# Reading a Nanobody Interface, One Mutation at a Time

A lysine flanked by two glutamines stands out in one loop of the target, a Surface-adhesin protein E-like domain-containing protein from unclassified Betaproteobacteria. The binder is a nanobody, and each trial below asks what a change in it does to the predicted interface. All structures and outcomes here, better, worse or neutral, are computed, not measured.

Target sequence: MKKNKLKNFLFIGTLIFSPPTYAEFVWVHFSHNKVATFFYDPSTLKENKHFKDILILANYTKPNRSGEHSVIVKQKFDCKRARYKIMRLESHALKNGKGPVITEYPGQKQWRPVVSSTPDSDLLKIICLK

Starting binder sequence: EVQLVESGGGLVQAGGSLRLSCAASGSTVSGKQVGWYRQAPGKQRVVVASILSEGDIDYSNSVKGRFTISRDNAKNTVYLQMNSLKPEDTAVYYCWLLDGNYVVYWGQGTQVTVSS

Computed backbone of the complex, before any changes:
């Protein structure tokens, strides 16, 4: 039954783009390095016990070869075991997730450890404390 | 600077095989999300195959069973073995790598043309 899979996909699609007509993303800075500046939107935080879903924005210092200047990442954290997985990532032509979506990248099925001294470890400390 | 260089494209008859290579420098391919996208003339770039994590490999439905993605960490190279090629596989094939900073890198592409 092919139709049922579209419903789950559409839920992810609505989260990725577009102007919410009554709310816009509120990007809060949490990390930076020489290649990108990283933000999250606290209003997108969803909690289920020790699991946290959050949207992350990475603004590239300069666009890459394909014209991608920023990415929005839906990421799940396991705060108990300090693990994460990317649920979905989409790239945009302009900074701050603006402009058309250029590429959608698939999400991970398996958990990966949060490695120290990474943007993931900086965000883990913010959203998993308290 | 991270650089990705694709090679191995070319002209091949339908039913034939090609092996694409993507040599990386400036970043390791080990532990990264890596993959292949393709773009046919006048069409949007679409996913072909991805290594999302160890043992987490994804293929588009149009290539399942015919294409195999792999990587050789010692050579810092990603491969796409393409078997049973069809004219609809004609496209520019692009290698990509997502590093631990959510930064996506792309190669310049390699042309694959499948004649009937």
């Amino acid at each position: 039954m092919k139709k049922n899979k579209l419903k789950n996909f559409l839920f992810i699609g609505t989260l990725i783009f577009s102007p919410p007509t009554y709310a816009e993303f509120v990007w809060v800075h949490f990390s930076h390095n020489k290649v990108a500046t990283f933000f999250y939107d606290p209003s997108t935080l969803k909690e289920n016990k020790h699991f946290k879903d959050i949207l992350i924005l990475a603004n590239y210092t300069k666009p890459n070869r394909s014209g991608e200047h920023s990415v929005i990442v839906k990421q799940k954290f396991d705060c108990k075991r300090a693990r994460y997985k990317i649920m979905r990532l989409e790239s945009h032509a302009l900074k701050n997730g603006k402009g058309p979506v250029i590429t959608e990248y698939p999400g991970q099925k398996q958990w990966r450890p949060v490695v120290s001294s990474t943007p993931d470890s900086d965000l883990l400390k913010i959203i998993c404390l308290k | 600077e991270v650089q990705l260089v694709e090679s191995g494209g070319g002209l091949v008859q339908a039913g034939g095989s090609l092996r694409l290579s993507c040599a990386a420098s400036g970043s390791t391919v080990s532990g990264k999300q890596v993959g292949w996208y393709r773009q046919a003339p006048g069409k949007q770039r679409v996913v072909v195959a991805s290594i999302l994590s160890e043992g987490d490999i994804d293929y588009s439905n149009s290539v399942k069973g015919r294409f195999t993605i792999s990587r050789d960490n010692a050579k810092n190279t990603v491969y796409l073995q393409m078997n049973s090629l069809k004219p609809e596989d004609t496209a520019v094939y692009y290698c990509w790598l997502l590093d631990g900073n959510y930064v996506v890198y792309w190669g310049q592409g390699t042309q694959v043309t499948v004649s009937s």

Numbering runs sequentially along each chain, not by an antibody scheme. The lysine is target Lys109, between Gln108 and Gln110. Each trial is compared with the running best, which at first is the starting binder.

## Trial 1

Q: Does the G31K + D58N + N101H variant still hold onto the target as well as before?

A: No, it is predicted to hold on less well, and the starting binder stays the running best. Binder Gly31, in CDR1, makes a backbone hydrogen bond to target Arg112; Lys31 only grazes that arginine. In CDR2, Asp58 and its replacement Asn58 both make slight contact. In CDR3, Asn101 hydrogen-bonds to target Asn33, whereas His101 turns to Gln75, Tyr84 and Asp120. One plausible factor is the positive charge that Lys31 brings near Arg112, but the three mutations are not separated.

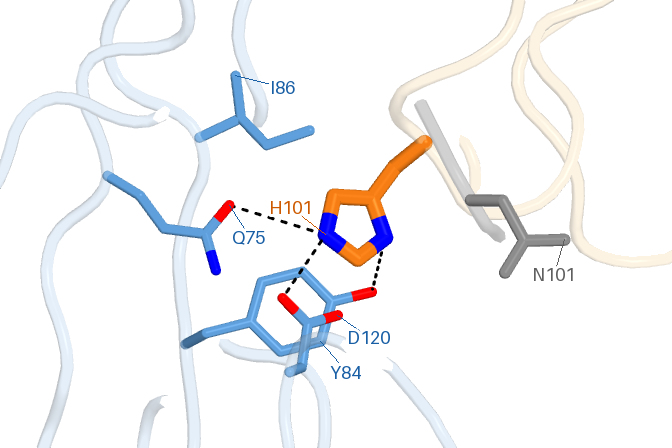
N101H, with the old side chain in gray, the new one in orange and target residues Gln75, Tyr84, Ile86 and Asp120 in blue; the old binder is laid onto the new pose. Here and below, any dashes link polar atoms that lie close in one sampled model; the text counts only contacts that most of the models share.

## Trial 2

Q: Is the interaction with the target likely to be reinforced by S53R + D56Y + V103I?

A: No, it is likely undermined, and by a large margin in the prediction; none of the three is kept. In CDR2, Ser53 packs against target Arg112, and Arg53 still does, but now with like charges close together. Asp56 both packs against Lys109 and hydrogen-bonds to its backbone; Tyr56 keeps only the packing. Ile103, in CDR3, touches Val35 and Tyr60 just as Val103 does. The crowding of positive charge at Arg112 probably hurts, though the trial cannot apportion blame.

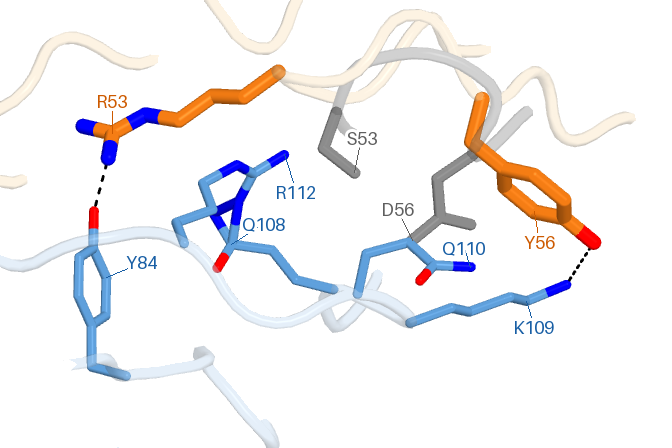
S53R and D56Y, shown with target residues Tyr84, Gln108, Lys109, Gln110 and Arg112.

## Trial 3

Q: What is the expected affinity change for the D56N variant?

A: A decrease, so Asp56 stays. This mutation stands alone, so the predicted loss belongs to it. Asp56 hydrogen-bonds to the backbone of target Lys109 and packs against it; Asn56, similar in size but uncharged, keeps only the packing. Nearby, Leu52 loses its backbone hydrogen bond to Gln108, while Ser53 gains a hydrogen bond to Gln110. The likely reason is that a negative charge suits a site beside a lysine.

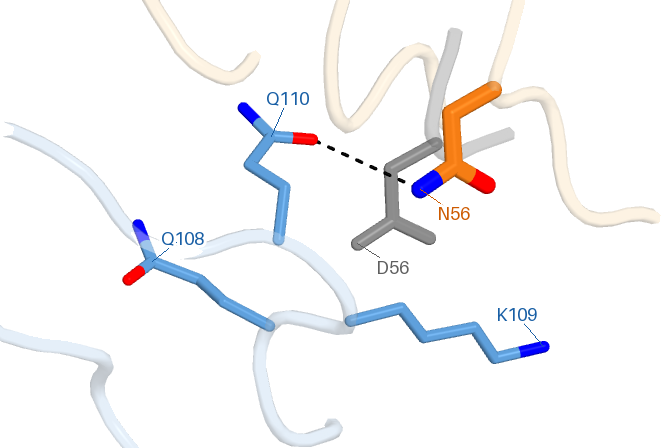
D56N, shown with target residues Gln108, Lys109 and Gln110.

## Trial 4

Q: True or false: E54T + Y105W strengthens binding to the target.

A: False; binding is predicted to get much weaker, and the running best is unchanged. Glu54, in CDR2, lies lightly against target Gln110, and Tyr105, in CDR3, lightly against Val35. Neither looks like a major anchor. The variant's placement on the target is not predicted with confidence, so its new contacts cannot be read and the size of the drop goes unexplained.

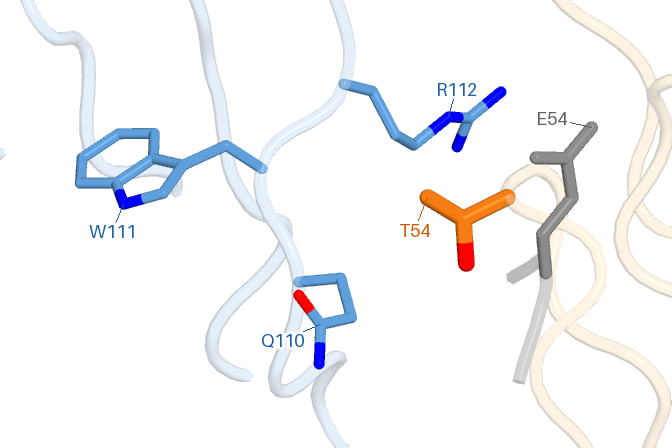
E54T, shown with target residues Gln110, Trp111 and Arg112.

## Trial 5

Q: Does S50H + D56R make this binder a better binder?

A: No, a worse one, according to the prediction, and both mutations are dropped. Residue 50, in CDR2, makes only slight contact with target Pro106, as serine or as histidine. At position 56, arginine still packs against Lys109 but loses aspartate's hydrogen bond to the lysine backbone. Gln33 also loses its contacts with Gln108. Placing a positive side chain beside Lys109 is the likeliest problem, although S50H came with it.

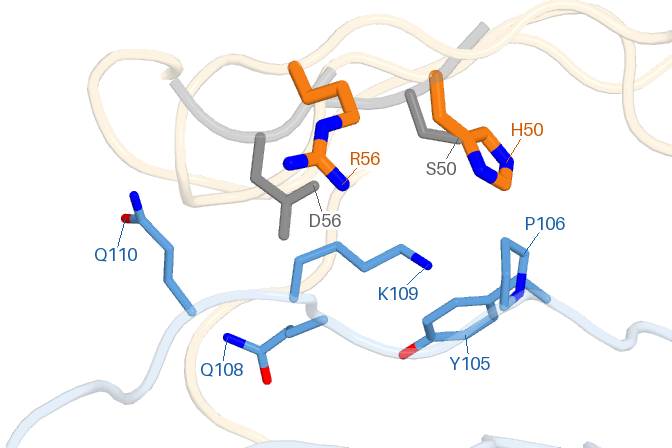
S50H and D56R, shown with target residues Tyr105, Pro106, Gln108, Lys109 and Gln110.

## Trial 6

Q: Would L52F + G55R make the binder better?

A: Probably, yes: the variant is predicted to improve, and both mutations are carried forward. In CDR2, Leu52 packs against target Pro106 and Gln108 and makes a backbone hydrogen bond to Gln108. Phe52 gives up that bond and packs against Gln108 and Arg112 instead. Residue 55 touches Gln110 only lightly, before and after. Contacts are both gained and lost, so they do not settle the reason, and neither mutation can claim the gain alone.

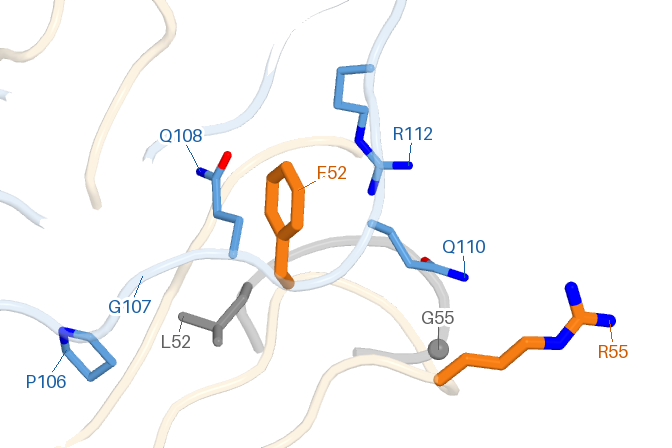
L52F and G55R, shown with target residues Pro106, Gly107, Gln108, Gln110 and Arg112.

## Trial 7

Q: Does the G31Y + S53H + N101K variant still hold onto the target as well as before?

A: No, it is predicted to hold on far less well, so the L52F + G55R binder remains the running best. Tyr31 touches target Arg112 as lightly as Gly31 did. Ser53 hydrogen-bonds to Gln110; His53 packs against it instead. Asn101 loses its hydrogen bond to Asn33, and Lys101 merely brushes Phe38. That lost polar contact may well matter, but three mutations arrived together.

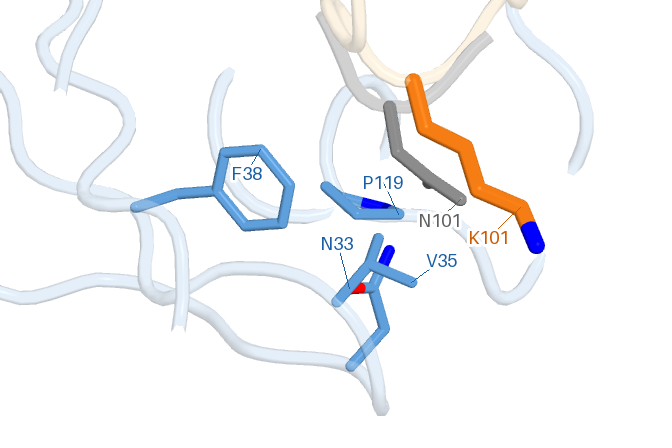
N101K, shown with target residues Asn33, Val35, Phe38 and Pro119.

## Trial 8

Q: Is the interaction with the target likely to be reinforced by S53L + D56N + Y102R?

A: No, it is likely undermined, with a large predicted loss, and nothing is kept. Leu53 swaps serine's hydrogen bond to target Gln110 for packing. Asn56 keeps aspartate's other contacts but not its salt bridge with Lys109. In CDR3, Tyr102 packs among Phe38, Ile56, Val73 and Ile86; Arg102 loses Phe38 and Ile56 while gaining a salt bridge with Asp120. A charged side chain probably fits poorly among those apolar neighbors, though the other mutations may contribute.

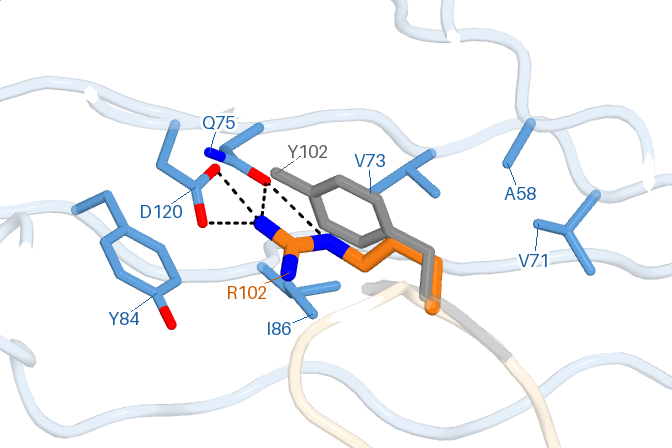
Y102R, shown with target residues Ala58, Val71, Val73, Gln75, Tyr84, Ile86 and Asp120.

## Trial 9

Q: What is the expected affinity change for the R55T variant?

A: None to speak of, so Arg55 stays in the running best. Arg55 lies lightly against target Gln110, while the shorter Thr55 makes a hydrogen bond to it. In the prediction, that extra bond buys nothing. The position seems tolerant, perhaps because neither side chain is central to the interface.

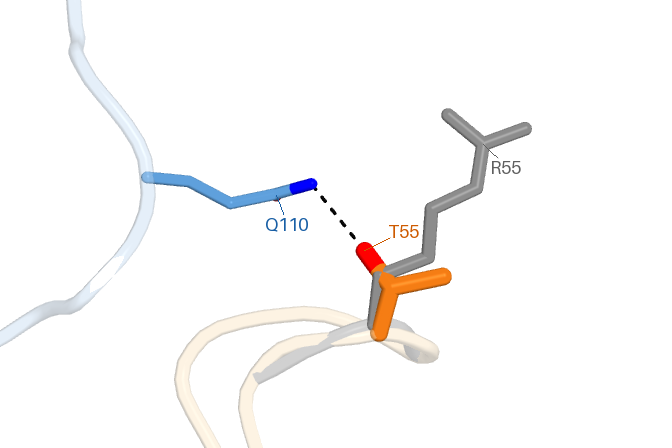
R55T, shown with target residue Gln110.

## Trial 10

Q: True or false: G31D + G100D + Y102M strengthens binding to the target.

A: True, binding is predicted to improve, and all three mutations join the running best. Asp31 shows no steady contact, where Gly31 lightly touched target Arg112. Asp100, in CDR3, lies lightly against Tyr84, Pro119 and Asp120. Met102 still packs against Phe38, Ile56 and Val73 and keeps the backbone hydrogen bond to Tyr60, but loses tyrosine's hydrogen bonds to Gln75 and Asp120. The contacts alone do not explain the gain, which belongs to the trio.

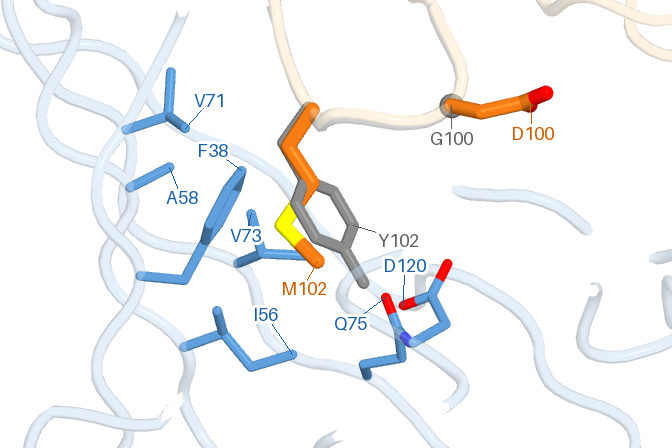
G100D and Y102M, shown with target residues Phe38, Ile56, Ala58, Val71, Val73, Gln75 and Asp120.

## Trial 11

Q: Does F52S + N101L + M102F make this binder a better binder?

A: No, a much worse one by prediction, and the running best stands. Phe52 packs against target Gln108, Gln110 and Arg112; Ser52 keeps only a backbone hydrogen bond to Arg112. Leu101 packs against Pro119 but cannot replace asparagine's hydrogen bond to Asn33. Phe102 actually gains packing, against Gln75 and Ile86. The small serine's lost coverage is a likely contributor, but the mutations remain entangled.

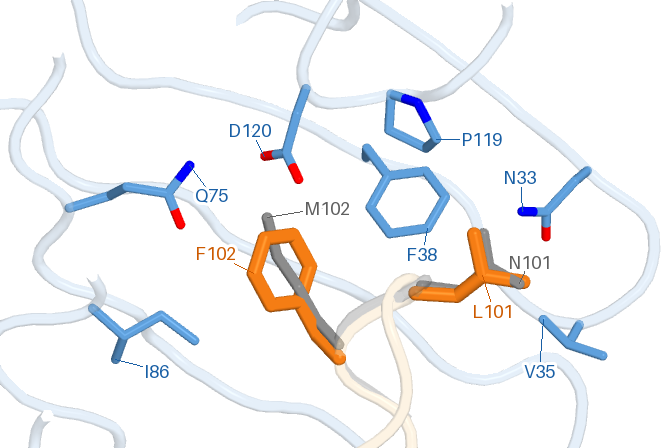
N101L and M102F, shown with target residues Asn33, Val35, Phe38, Gln75, Ile86, Pro119 and Asp120.

## Trial 12

Q: Would Q33Y make the binder better?

A: Probably not; it looks worse in the prediction, and Gln33 stays. This CDR1 side chain hydrogen-bonds to target Gln108 and to the backbone of Pro106. Tyr33 only skims residues 105 to 108, and binder Asp56 loses its salt bridge with Lys109. As the sole mutation, Q33Y accounts for the drop, probably because the modelled tyrosine makes none of glutamine's hydrogen bonds.

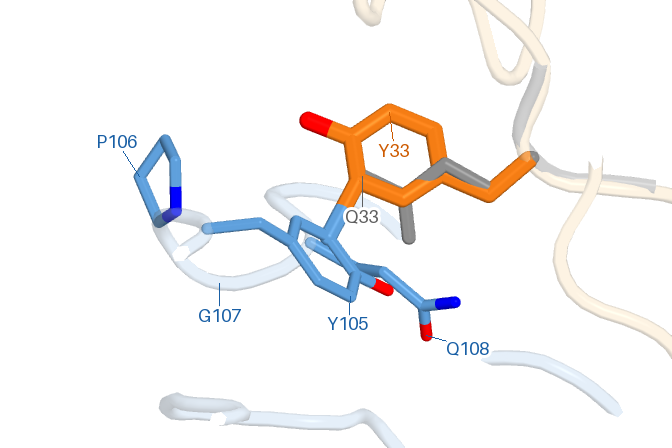
Q33Y, shown with target residues Tyr105, Pro106, Gly107 and Gln108.

## Trial 13

Q: Does the Q33W + W96P variant still hold onto the target as well as before?

A: Yes, just as well, by prediction, but with no gain the running best is kept. Trp33 gives up glutamine's hydrogen bonds and packs against target Tyr105 and Pro106. Trp96, in CDR3, packed against those same two residues; Pro96 has no steady contact. One aromatic side chain seems to take over from the other, which may be why the pair balances out.

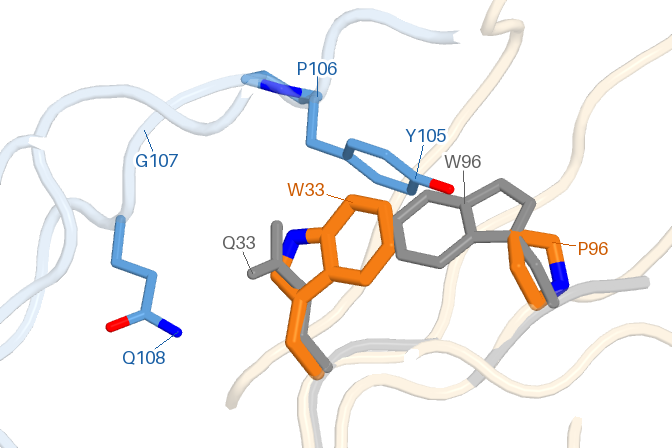
Q33W and W96P, shown with target residues Tyr105, Pro106, Gly107 and Gln108.

## Trial 14

Q: Is the interaction with the target likely to be reinforced by Q33R + I57V + N101G?

A: No, it is likely undermined, and the running best does not change. Arg33 keeps the hydrogen bond to the backbone of target Pro106 but loses the one to Gln108. Val57, in CDR2, gains a backbone hydrogen bond to Lys109. Gly101 has no side chain with which to replace asparagine's bond to Asn33, a likely part of the predicted loss, though not a proven share.

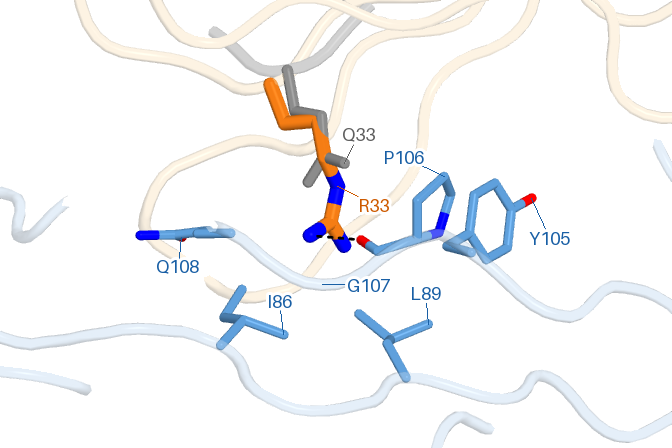
Q33R, shown with target residues Ile86, Leu89, Tyr105, Pro106, Gly107 and Gln108.

## Trial 15

Q: What is the expected affinity change for the F52L + N101R + Y105G variant?

A: A decrease, and a large one, so all three are set aside. Leu52 packs only against target Gln108, without phenylalanine's reach to Gln110 and Arg112. Arg101 loses Asn33 but gains a hydrogen bond to Gln75 and a salt bridge with Asp120. Gly105 gives up a light touch on Val35. New contacts at 101 evidently do not rescue the prediction, and the contacts do not show which mutation costs most.

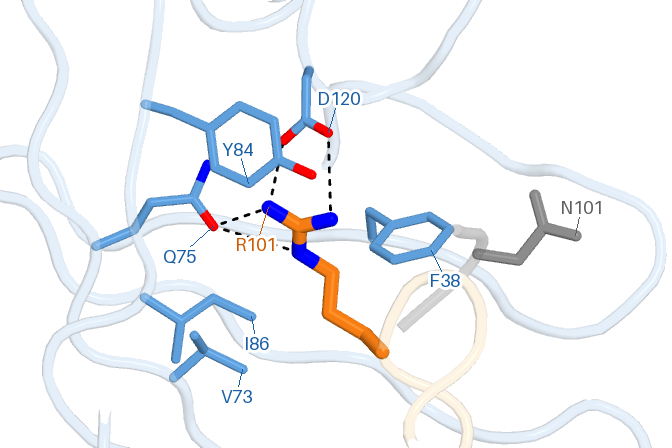
N101R, with the old binder laid onto the new pose, shown with target residues Phe38, Val73, Gln75, Tyr84, Ile86 and Asp120.

## Trial 16

Q: True or false: D56M + L98I strengthens binding to the target.

A: False; binding is predicted to get far weaker, and both original residues stay. Asp56 forms a salt bridge with target Lys109 and hydrogen-bonds to the backbone of Lys109 and Gln110. Leu98, in CDR3, packs against Leu89. The variant has no reliable predicted placement, so its contacts cannot be compared. Methionine does lack the charge that pairs with Lys109, a likely handicap, but L98I may share the blame.

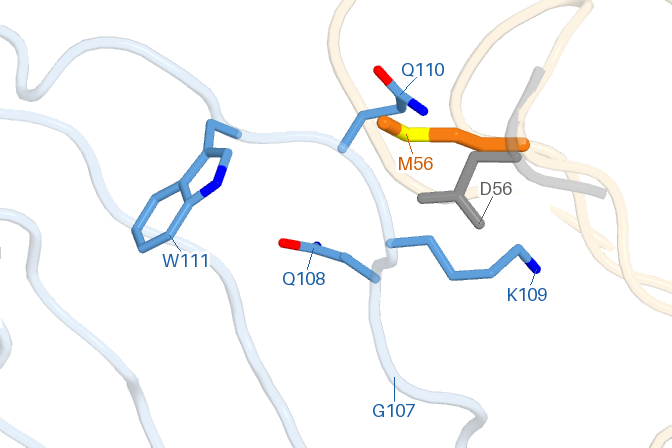
D56M, with the variant laid onto the earlier design's pose, shown with target residues Gly107, Gln108, Lys109, Gln110 and Trp111.

## Trial 17

Q: Does F52L make this binder a better binder?

A: Yes, it does, by prediction, and Leu52 enters the running best, restoring the starting residue while the other accepted mutations remain. Leu52 still packs against target Gln108 and Arg112 but loses phenylalanine's packing on Gln110 and backbone hydrogen bond to Arg112. Around it, Ser53 gains a hydrogen bond to Gln110 and Asp100 a salt bridge with Arg112, while Asp56 loses its salt bridge with Lys109. Perhaps the smaller side chain lets its neighbors engage better.

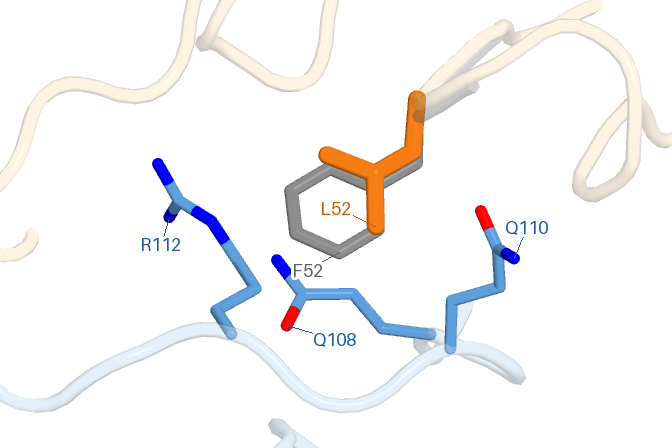
F52L, shown with target residues Gln108, Gln110 and Arg112.

## Trial 18

Q: Would D56S + D58K make the binder better?

A: Probably not; it looks worse in the prediction, and both aspartates stay. Ser56 keeps a hydrogen bond to the backbone of target Lys109 but loses Asp56's packing and its bond to the Gln110 backbone. Asp58 forms a salt bridge with Lys109; Lys58 packs against that lysine and hydrogen-bonds to the backbone of Gly107. Removing two negative charges beside Lys109 is the likely cost, shared between the mutations.

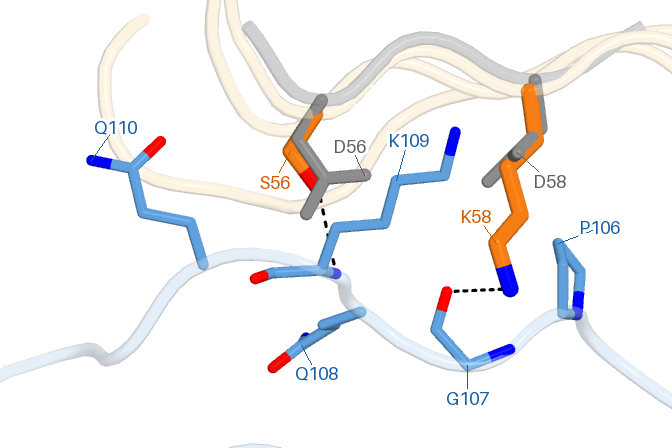
D56S and D58K, shown with target residues Pro106, Gly107, Gln108, Lys109 and Gln110.

## The Overall Best

The best design is the one reached with F52L. It differs from the starting binder by G31D + G55R + G100D + Y102M and is predicted to be far better.

Final binder sequence: EVQLVESGGGLVQAGGSLRLSCAASGSTVSDKQVGWYRQAPGKQRVVVASILSERDIDYSNSVKGRFTISRDNAKNTVYLQMNSLKPEDTAVYYCWLLDDNMVVYWGQGTQVTVSS

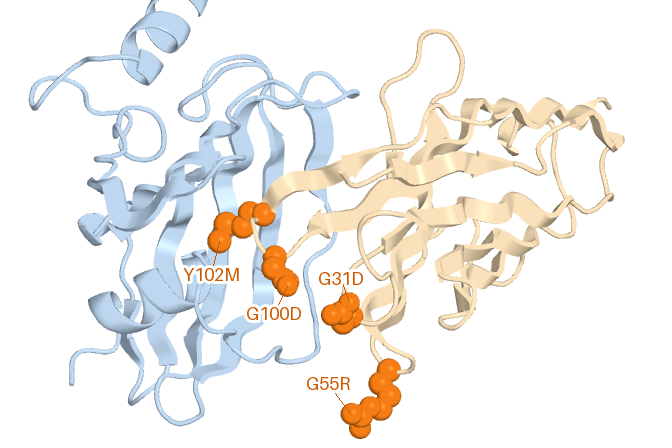
The whole final complex, with the target in pale blue, the binder in pale orange and the side chains that differ from the start as orange spheres.

## What This Target Wants from a Binder

The predictions favor negative charge facing the target's basic loop. Asp56 is the clearest case: asparagine alone weakens the prediction, and every other replacement tried there sits in a losing variant. Asp58 and Asp100 form salt bridges with Lys109 and Arg112 in the final model, though neither was tested alone. Added positive charge near these residues, at binder positions 31, 53, 56 or 58, appears only in losing variants and is best avoided.

Position 33 favors glutamine, whose side chain hydrogen-bonds along target residues 106 to 108; tyrosine alone does worse, while tryptophan breaks even only alongside W96P. Position 52 favors leucine over phenylalanine in the later design, and serine looks too small, with the caveat that it was tested in company.

In CDR3, position 102 wants an apolar or aromatic side chain against Phe38, Ile56 and Val73. Methionine arrived in a winning group, and arginine in a losing one. Asn101, which bonds to target Asn33, is worth keeping: all five replacements fell in losing groups, though none was isolated. Position 55 is forgiving, so effort is better spent elsewhere.